# Nanobody mutations against an ABM domain-containing protein

The target was an ABM domain-containing protein from Propionibacteriales.

Target sequence: MFIEVIQGHVTNPGALRASVERWVEYLAPRAEGWLGSTSGVAADGTAIALAMFDSEAAALATNKQADQAAWRRAAEVLFTGGVSVHNCSDVMTMLIGYPDEAGFVQVLQCRVANPDRWQALVAQSEAVLRRERPEILGTVIAVHDDDPARITEAVYFTSEFEARVGEQKALLSPEVSRVFHDMRTDLTYIDIHEPWLHRLPM

Starting nanobody, numbered sequentially along the chain: QVQLQESGGGLVQAGGSLRLSCAASGSISSRDTMGWYRQAPGKQRELVAVIYGDGTEYADSVKGRFTISRDNAKNTVYLQMDSLRPEDTAVYYCNALLGYSSPDAYWGQGTQVTVSS

In silico complex, binder last:
């Protein structure tokens, strides 16, 4: 799996949503190997998208199509300070429920000293998460190719309220939370209150 | 950075009521997740109530008896405790998870609630 993490700032979330919906309706059918996407705009205007492909070659082939390039130029006009793209060839997914039913997506971006150990730890936690965090529908972890210490993680929640309750309950298990906390630096959150979800869970 | 100070604890007869307050030294908002916890002697700390925006969640043992609320203008979170029972005896702690971009937990020092039979 290959993920493009696309982010920047917008002042008109509705226009960006309309642009994304047009891409899904008119351009996605010609994007061979596109698996789906998770996108949205946080309350502060931060826009983020995880565009998922079965391979880097599929993403490159899609990006070279003329109408894809035209769409991208029109969409970039909506951003107020440029658009960053992070290519991610090292991706892990964990399905617990149906991520396409998520009412809330929290995107975490941070540095980890050992991304492979981080991914293994998350994978080993599946049974505990399934029992104790029923509001988590799944997670995607993408390692940035240009800086392998950096990750983008998307966590798919049933709802924002249930996610916030779950965060409070997690404080009662400090040993597990402390291990995860100690592995991460430069942690930021991008909260997507109304996620735009296409072709999930894969 | 925020400091939390609980107040309103004390000794009360079973069936009585208390209102706990948690004053924050900095601004809190509807985007901050606030909680009340309690710890009885020799027991693990447990979640009692959570408030986020207009939503609330309660431990099963306190549903219908306890009410969490907030007054953002006063930077204060409340726990109204009614129909108190001896098993509600504990140190009560306030907690805040602040903001979208700062997930750090902040804890108060606690206030003692003692319910006599």
């Amino acid at each position: 799996m290959f993920i493009e993490v696309i982010q920047g700032h917008v002042t008109n979330p509705g226009a960006l949503r309309a642009s994304v919906e047009r891409w899904v309706e008119y351009l996605a059918p010609r994007a061979e190997g596109w698996l789906g996407s998770t996108s949205g705009v946080a309350a502060d205007g931060t826009a983020i998208a995880l565009a998922m492909f079965d391979s880097e070659a599929a993403a490159l082939a899609t990006n070279k199509q003329a109408d894809q390039a035209a769409w991208r130029r029109a969409a970039e006009v909506l951003f107020t300070g440029g658009v960053s793209v992070h290519n991610c060839s090292d991706v892990m997914t964990m399905l617990i429920g149906y991520p396409d039913e998520a009412g809330f997506v929290q995107v975490l971006q941070c540095r980890v000293a050992n991304p492979d150990r981080w991914q293994a730890l998350v994978a080993q936690s599946e049974a505990v998460l399934r029992r104790e965090r029923p509001e988590i529908l799944g997670t995607v972890i993408a390692v940035h190719d240009d800086d392998p210490a950096r990750i983008t993680e998307a966590v798919y929640f049933t709802s924002e309220f249930e996610a916030r309750v779950g965060e409070q309950k997690a404080l009662l298990s400090p040993e597990v939370s402390r291990v995860f906390h100690d592995m991460r630096t430069d942690l930021t959150y991008i909260d997507i209150h109304e996620p735009w979800l296409h072709r999930l869970p894969m | 950075q925020v400091q939390l100070q609980e107040s309103g604890g004390g000794l009360v007869q079973a069936g009585g009521s208390l209102r706990l307050s948690c004053a924050a030294s900095g601004s809190i908002s509807s985007r901050d997740t606030m909680g009340w916890y309690r710890q009885a002697p020799g027991k693990q700390r447990e979640l009692v109530a959570v408030i986020y925006g207009d939503g609330t969640e309660y431990a099963d043992s306190v549903k219908g008896r306890f009410t969490i609320s907030r007054d953002n203008a006063k930077n204060t979170v409340y726990l109204q405790m009614d129909s108190l029972r001896p098993e509600d005896t504990a140190v009560y702690y306030c907690n805040a998870l602040l903001g979208y971009s700062s997930p750090d937990a902040y804890w108060g020092q606690g206030t003692q609630v003692t319910v006599s039979s």

All structures and outcomes here were computed, and no binding was measured.

1. Leu97 to Phe altered a CDR3 residue of the nanobody that lay against the target's Glu167, Gln168 and Leu171. The design was predicted to bind far more weakly than the starting sequence, which remained the reference. No reliable pose emerged. A rigid aromatic ring was probably too large for the space that leucine filled against this helix.

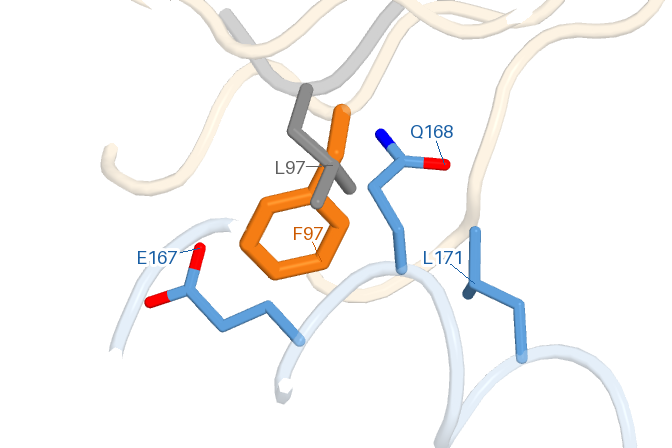
Leu97 to Phe beside target Glu167, Gln168 and Leu171, with the old side chain gray, the new one orange and target residues blue. These views use one predicted model apiece and draw its polar contacts as dashes; the description keeps to bonds found in a majority of the models.

2. Arg31 to His in CDR1 was combined with Thr56 to Leu in CDR2. The old residues only grazed the target, at Ala43 and Phe161 respectively. Predicted binding was much weaker, and the pair was dropped. The complex could not be modelled with confidence, and such faint original contacts did not explain the loss.

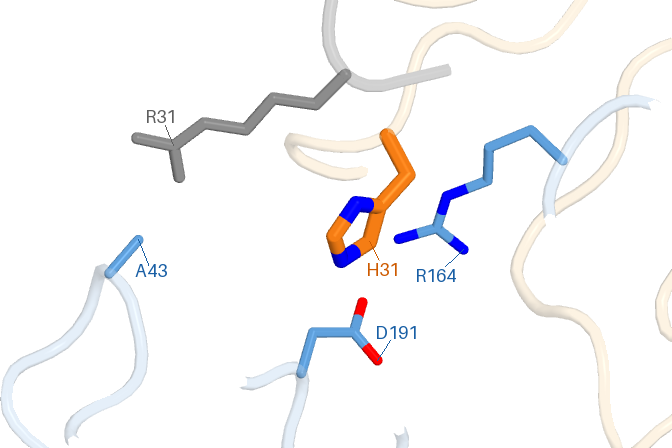
Arg31 to His, overlaid on the reference pose, with target Ala43, Arg164 and Asp191.

3. Thr33 to Ser and Leu97 to Ser shortened two side chains. Thr33, in CDR1, had rested on target Arg164 and Gln168 and hydrogen-bonded to the latter through its backbone, while Leu97 covered Glu167, Gln168 and Leu171. This design was predicted to bind far more weakly and was discarded. Its placement was uncertain. Losing leucine's nonpolar bulk seemed the likelier cause, though the mutations were not separated.

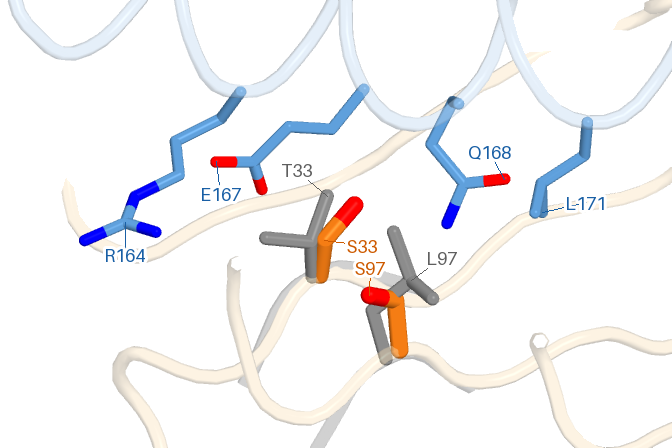
Thr33 to Ser and Leu97 to Ser, overlaid on the reference pose, with target Arg164, Glu167, Gln168 and Leu171.

4. Tyr52 to Trp came with Tyr100 to Asn. In CDR2, Tyr52 had hydrogen-bonded to target Glu160 and lain against Glu160, Phe161 and Arg164; in CDR3, Tyr100 met Arg164, Asp191 and His193. Much weaker binding was predicted, so the reference stood. No dependable pose was found. Crowding by tryptophan or the loss of the ring at position 100 could have been responsible.

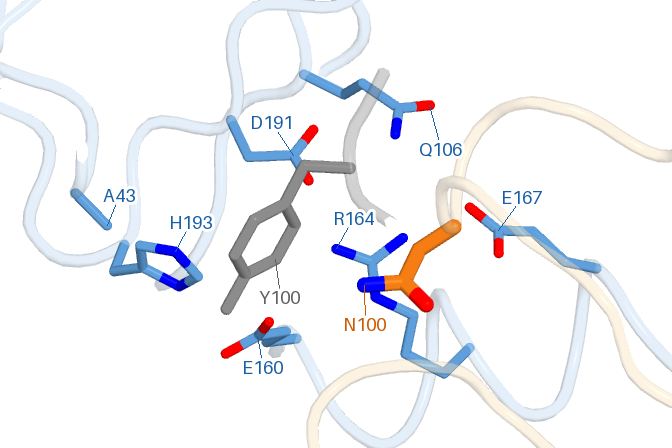
Tyr100 to Asn, overlaid on the reference pose, with nearby target residues including Arg164, Asp191 and His193.

5. Glu57 to Tyr replaced a CDR2 carboxylate that sat against target Phe161 and Val165. The design was predicted to bind more tightly and became the reference. Tyr57 kept both contacts and also reached Lys169. This largely nonpolar patch probably suited a ring better than an acid, which is costly to strip of water.

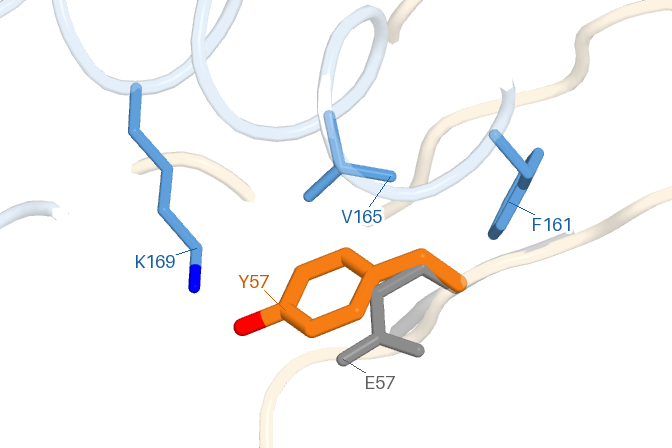
Glu57 to Tyr with target Phe161, Val165 and Lys169.

6. Gly55 to Leu added a side chain where CDR2 just brushed target Phe161. It was predicted to bind more weakly than the Tyr57 reference and was not kept. Leu55 did settle against Phe161, but the nanobody's Thr33 lost its packing on Arg164, and its Tyr37 on Gln168. The loop may have needed glycine's backbone freedom to seat properly.

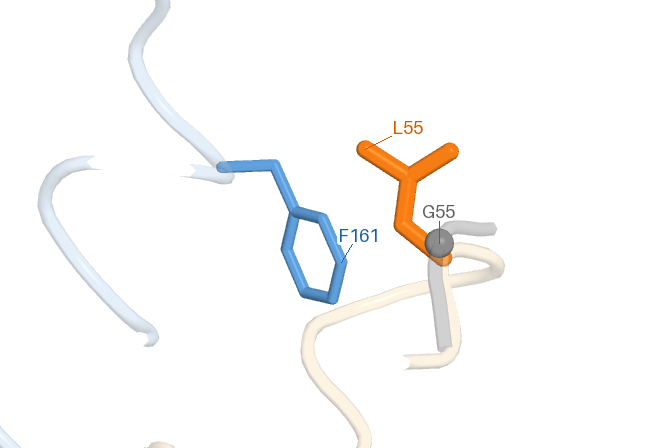
Gly55 to Leu with target Phe161.

7. Tyr100 to Phe and Ser101 to Leu changed neighbors in CDR3 that, in this reference, contacted target His193 and Tyr189 respectively. The prediction was for weaker binding, and the pair was set aside. Phe100 lay against Arg164 instead, Leu101 scarcely reached Tyr189, and the nanobody's Thr33 came away from Arg164. The bulkier leucine may have displaced the loop.

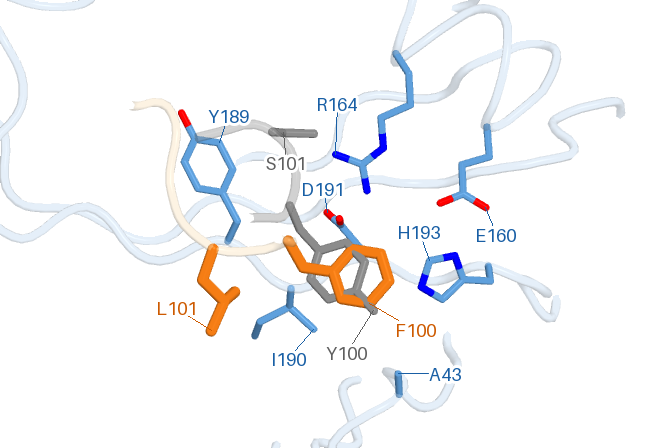
Tyr100 to Phe and Ser101 to Leu with target residues including Arg164, Tyr189 and His193.

8. Tyr52 to Arg was paired with Tyr100 to Phe, replacing the ring against target Glu160, Phe161 and Arg164 and the one against His193. Predicted binding was about the same, leaving the reference in place. Arg52 preserved the packing and formed a salt bridge with Glu160, but approached the positive Arg164, so attraction and repulsion may have cancelled. Phe100 only skimmed Arg164 and Asp191.

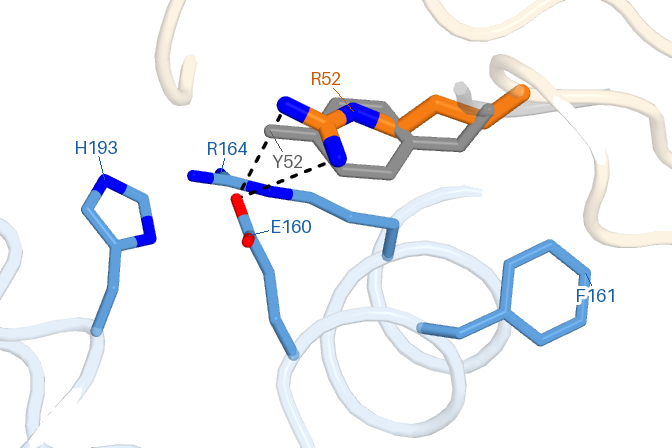
Tyr52 to Arg with target Glu160, Phe161, Arg164 and His193.

9. Thr56 to His changed a CDR2 residue in marginal contact with target Phe161. The design was predicted to bind more weakly and was not adopted. His56 was just as marginal, while the nanobody's Thr33 no longer rested on Arg164. Threonine's branched side chain may have helped shape the loop, but the contacts gave no direct explanation.

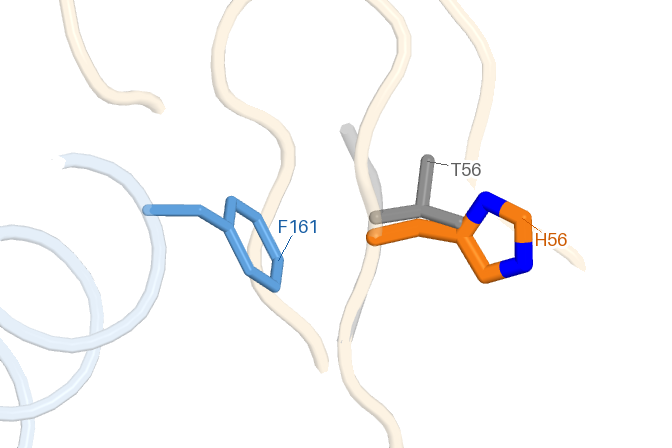
Thr56 to His with target Phe161.

10. Thr56 to Asp, again at the edge of target Phe161, accompanied Asn95 to Tyr, at a CDR3 residue that hydrogen-bonded to Gln168. Binding was predicted to be far weaker, and neither mutation was retained. The model gave no trustworthy arrangement. Tyrosine plausibly crowded the polar site around Gln168, although Asp56 could also have contributed.

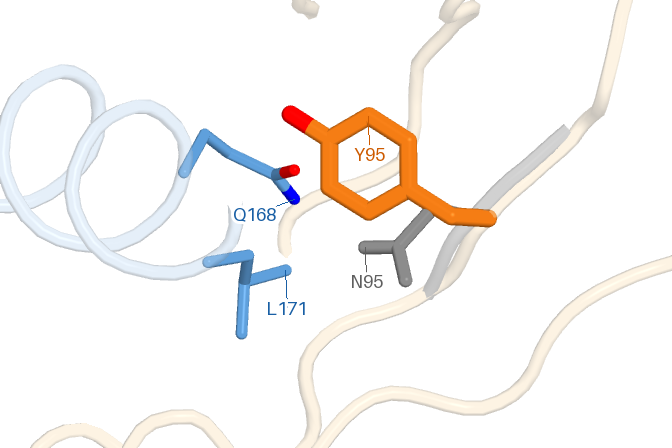
Asn95 to Tyr, overlaid on the reference pose, with target Gln168 and Leu171.

11. Tyr52 to Phe removed the hydroxyl from the ring that hydrogen-bonded to target Glu160, and Tyr57 to Lys replaced the ring lying on Phe161, Val165 and Lys169. The design was predicted to bind about as tightly as the reference, which was retained. Phe52 kept its packing without the hydrogen bond. Lys57 still lay along Phe161 and Val165 and formed a salt bridge with Glu162, perhaps offsetting its closeness to the positive Lys169. Elsewhere, the nanobody's Arg31 gained a hydrogen bond to His193, while its Tyr37 lost packing on Gln168.

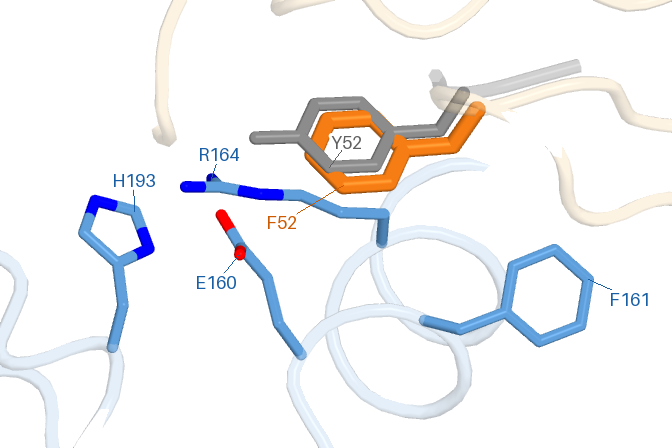
Tyr52 to Phe with target Glu160, Phe161, Arg164 and His193.

12. Tyr100 to Phe was next made alone, at the residue resting on target His193. Predicted binding was essentially unchanged, and tyrosine stayed. Phe100 lay among Gln106, Phe157, Ala163, Arg164 and Glu167, with a backbone hydrogen bond to Tyr189, so broader contact brought no evident benefit. The hydroxyl appeared dispensable, which pointed to Leu101 as the likelier liability in design 7.

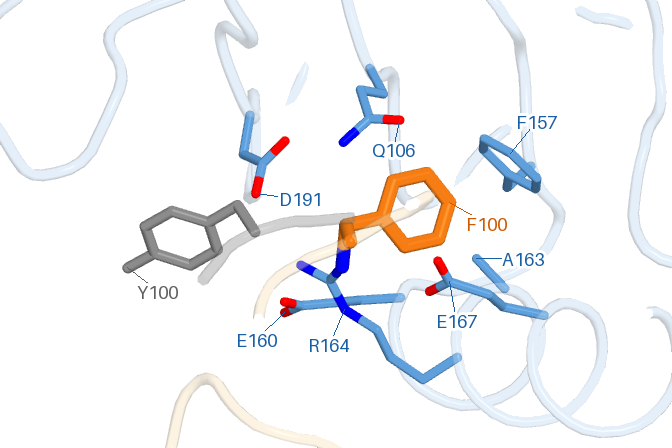
Tyr100 to Phe with target residues including Gln106, Phe157, Ala163, Arg164 and Glu167.

13. Tyr52 to Phe, at the ring against target Glu160, Phe161 and Arg164, was joined by Gly99 to Arg, where CDR3 had barely reached Arg164. Tighter binding was predicted, and this design became the reference. Phe52 again held its packing. Arg99 lay against Tyr189 and formed a salt bridge with Asp191, despite the nearby positive Arg164, with which the nanobody's Thr33 lost contact. The new charge pair was a plausible source of the gain, though Arg99 was never tested alone.

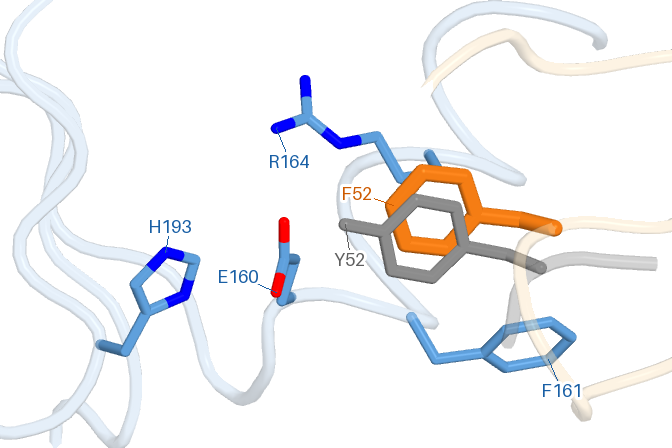
Tyr52 to Phe with target Glu160, Phe161, Arg164 and His193.

14. Asp104 to Lys reversed the charge of a CDR3 residue that had no consistent contact with the target. The design was predicted to bind about equally well and was not carried forward. Lys104 likewise found no steady partner, probably facing solvent, although the neighboring Pro103 came to rest on target Tyr189.

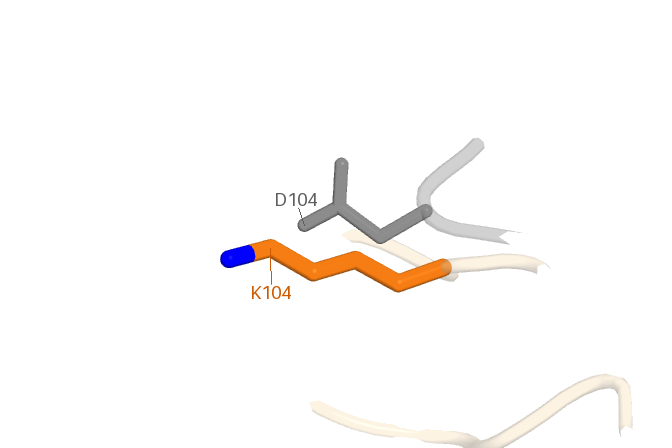
Asp104 to Lys, with no target residue near enough to be shown.

15. Thr33 to Ser and Asn95 to Asp both concerned target Gln168. Thr33 had leaned on it and bonded to it through the backbone, and Asn95 had hydrogen-bonded to it. The pair was predicted to bind more tightly, giving a new reference. Ser33 kept the backbone bond and added one from its side chain, while Asp95 maintained its own. The nanobody's Tyr100 gained packing on Asp191 and its Pro103 on Ser177 and Arg178, whereas Tyr57 left Phe161 and Arg99 left Tyr189. A better polar fit around the glutamine was a likely reason, with the credit unresolved between the mutations.

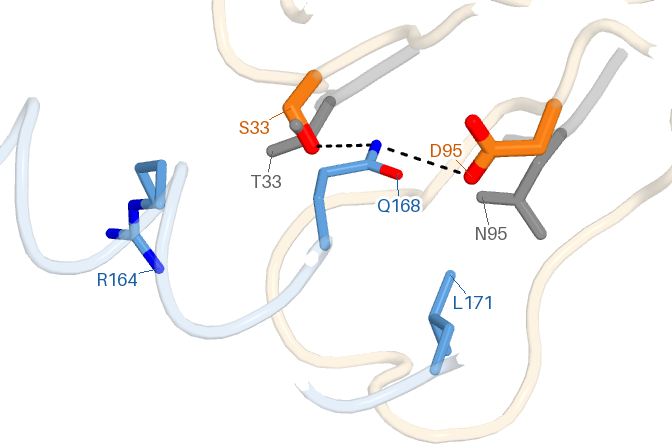
Thr33 to Ser and Asn95 to Asp with target Arg164, Gln168 and Leu171.

16. Ser33 to Asp replaced the residue hydrogen-bonded to target Gln168, and Pro103 to Glu replaced a CDR3 ring lying on Ser177, Arg178 and His181. The design was predicted to bind far more weakly and was rejected. Asp33 formed a salt bridge with Arg164 but lost its bonds to Gln168 and sat near the negative Glu167. Glu103 paired with Arg184 and kept only His181 of proline's partners. The nanobody's Tyr57 regained Phe161, but its Arg31 lost Glu160 and His193, and its Val50 lost Val165. The new salt bridges apparently could not repay the disrupted hydrogen bonding and packing.

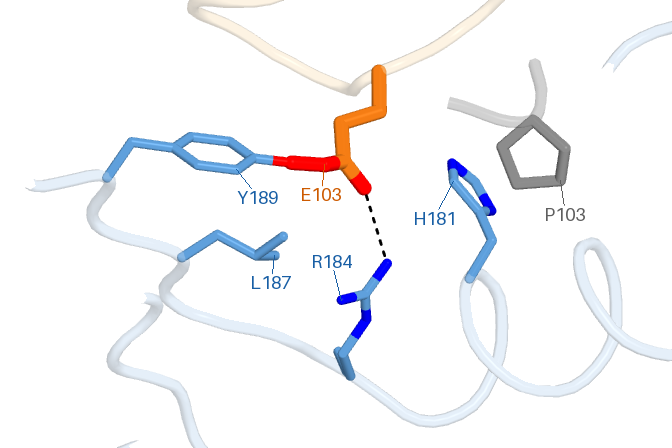
Pro103 to Glu, with the reference overlaid on the new pose, near target His181, Arg184, Leu187 and Tyr189.

Design 15 was the best overall, predicted to bind far more tightly than the start and in a confidently modelled pose. It carried Thr33 to Ser, Tyr52 to Phe, Glu57 to Tyr, Asn95 to Asp and Gly99 to Arg.

Final sequence: QVQLQESGGGLVQAGGSLRLSCAASGSISSRDSMGWYRQAPGKQRELVAVIFGDGTYYADSVKGRFTISRDNAKNTVYLQMDSLRPEDTAVYYCDALLRYSSPDAYWGQGTQVTVSS

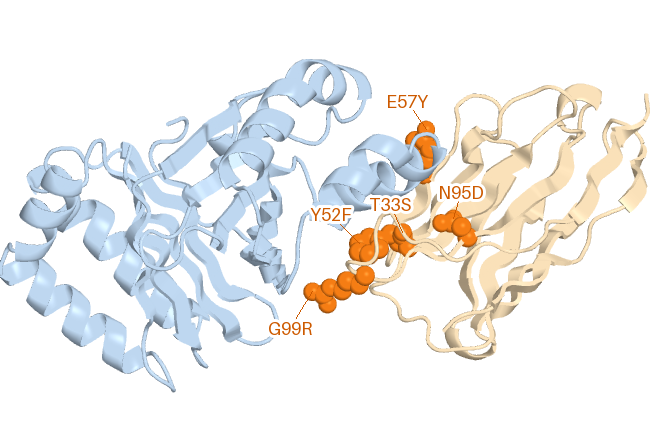
The final complex, with the target pale blue, the nanobody pale orange and side chains that differ from the start as orange spheres.

The predictions favored a binder built around the target helix from Glu160 to Leu172. At its center, Gln168 was best served by hydrogen-bonding partners: the small Ser33 and Asp95, together with framework Tyr37. Beside them, the nanobody's Leu97 appeared to be a close fit, and with Ala105 and Trp107 it covered target Leu171. Framework Arg45, Leu47 and CDR2 Val50 continued the packing across target Leu172, Lys169 and Val165.

On the flanks, the models favored side chains able to lie along the target: Phe at binder position 52, where Tyr and Arg also seemed tolerated, and Tyr or possibly Lys rather than Glu at 57. They also favored Arg99 facing target Asp191, an aromatic ring at 100, and Pro103 against the helix bearing Ser177 to His181.

The predictions argued against resizing binder Leu97 or replacing Gly55 or Thr56. Less certainly, because the mutations came in pairs, they disfavored bulk at 95 and 101 and acids at 33 and 103. New salt bridges did not help where they came at the expense of the Gln168 hydrogen bonds and the surrounding packing.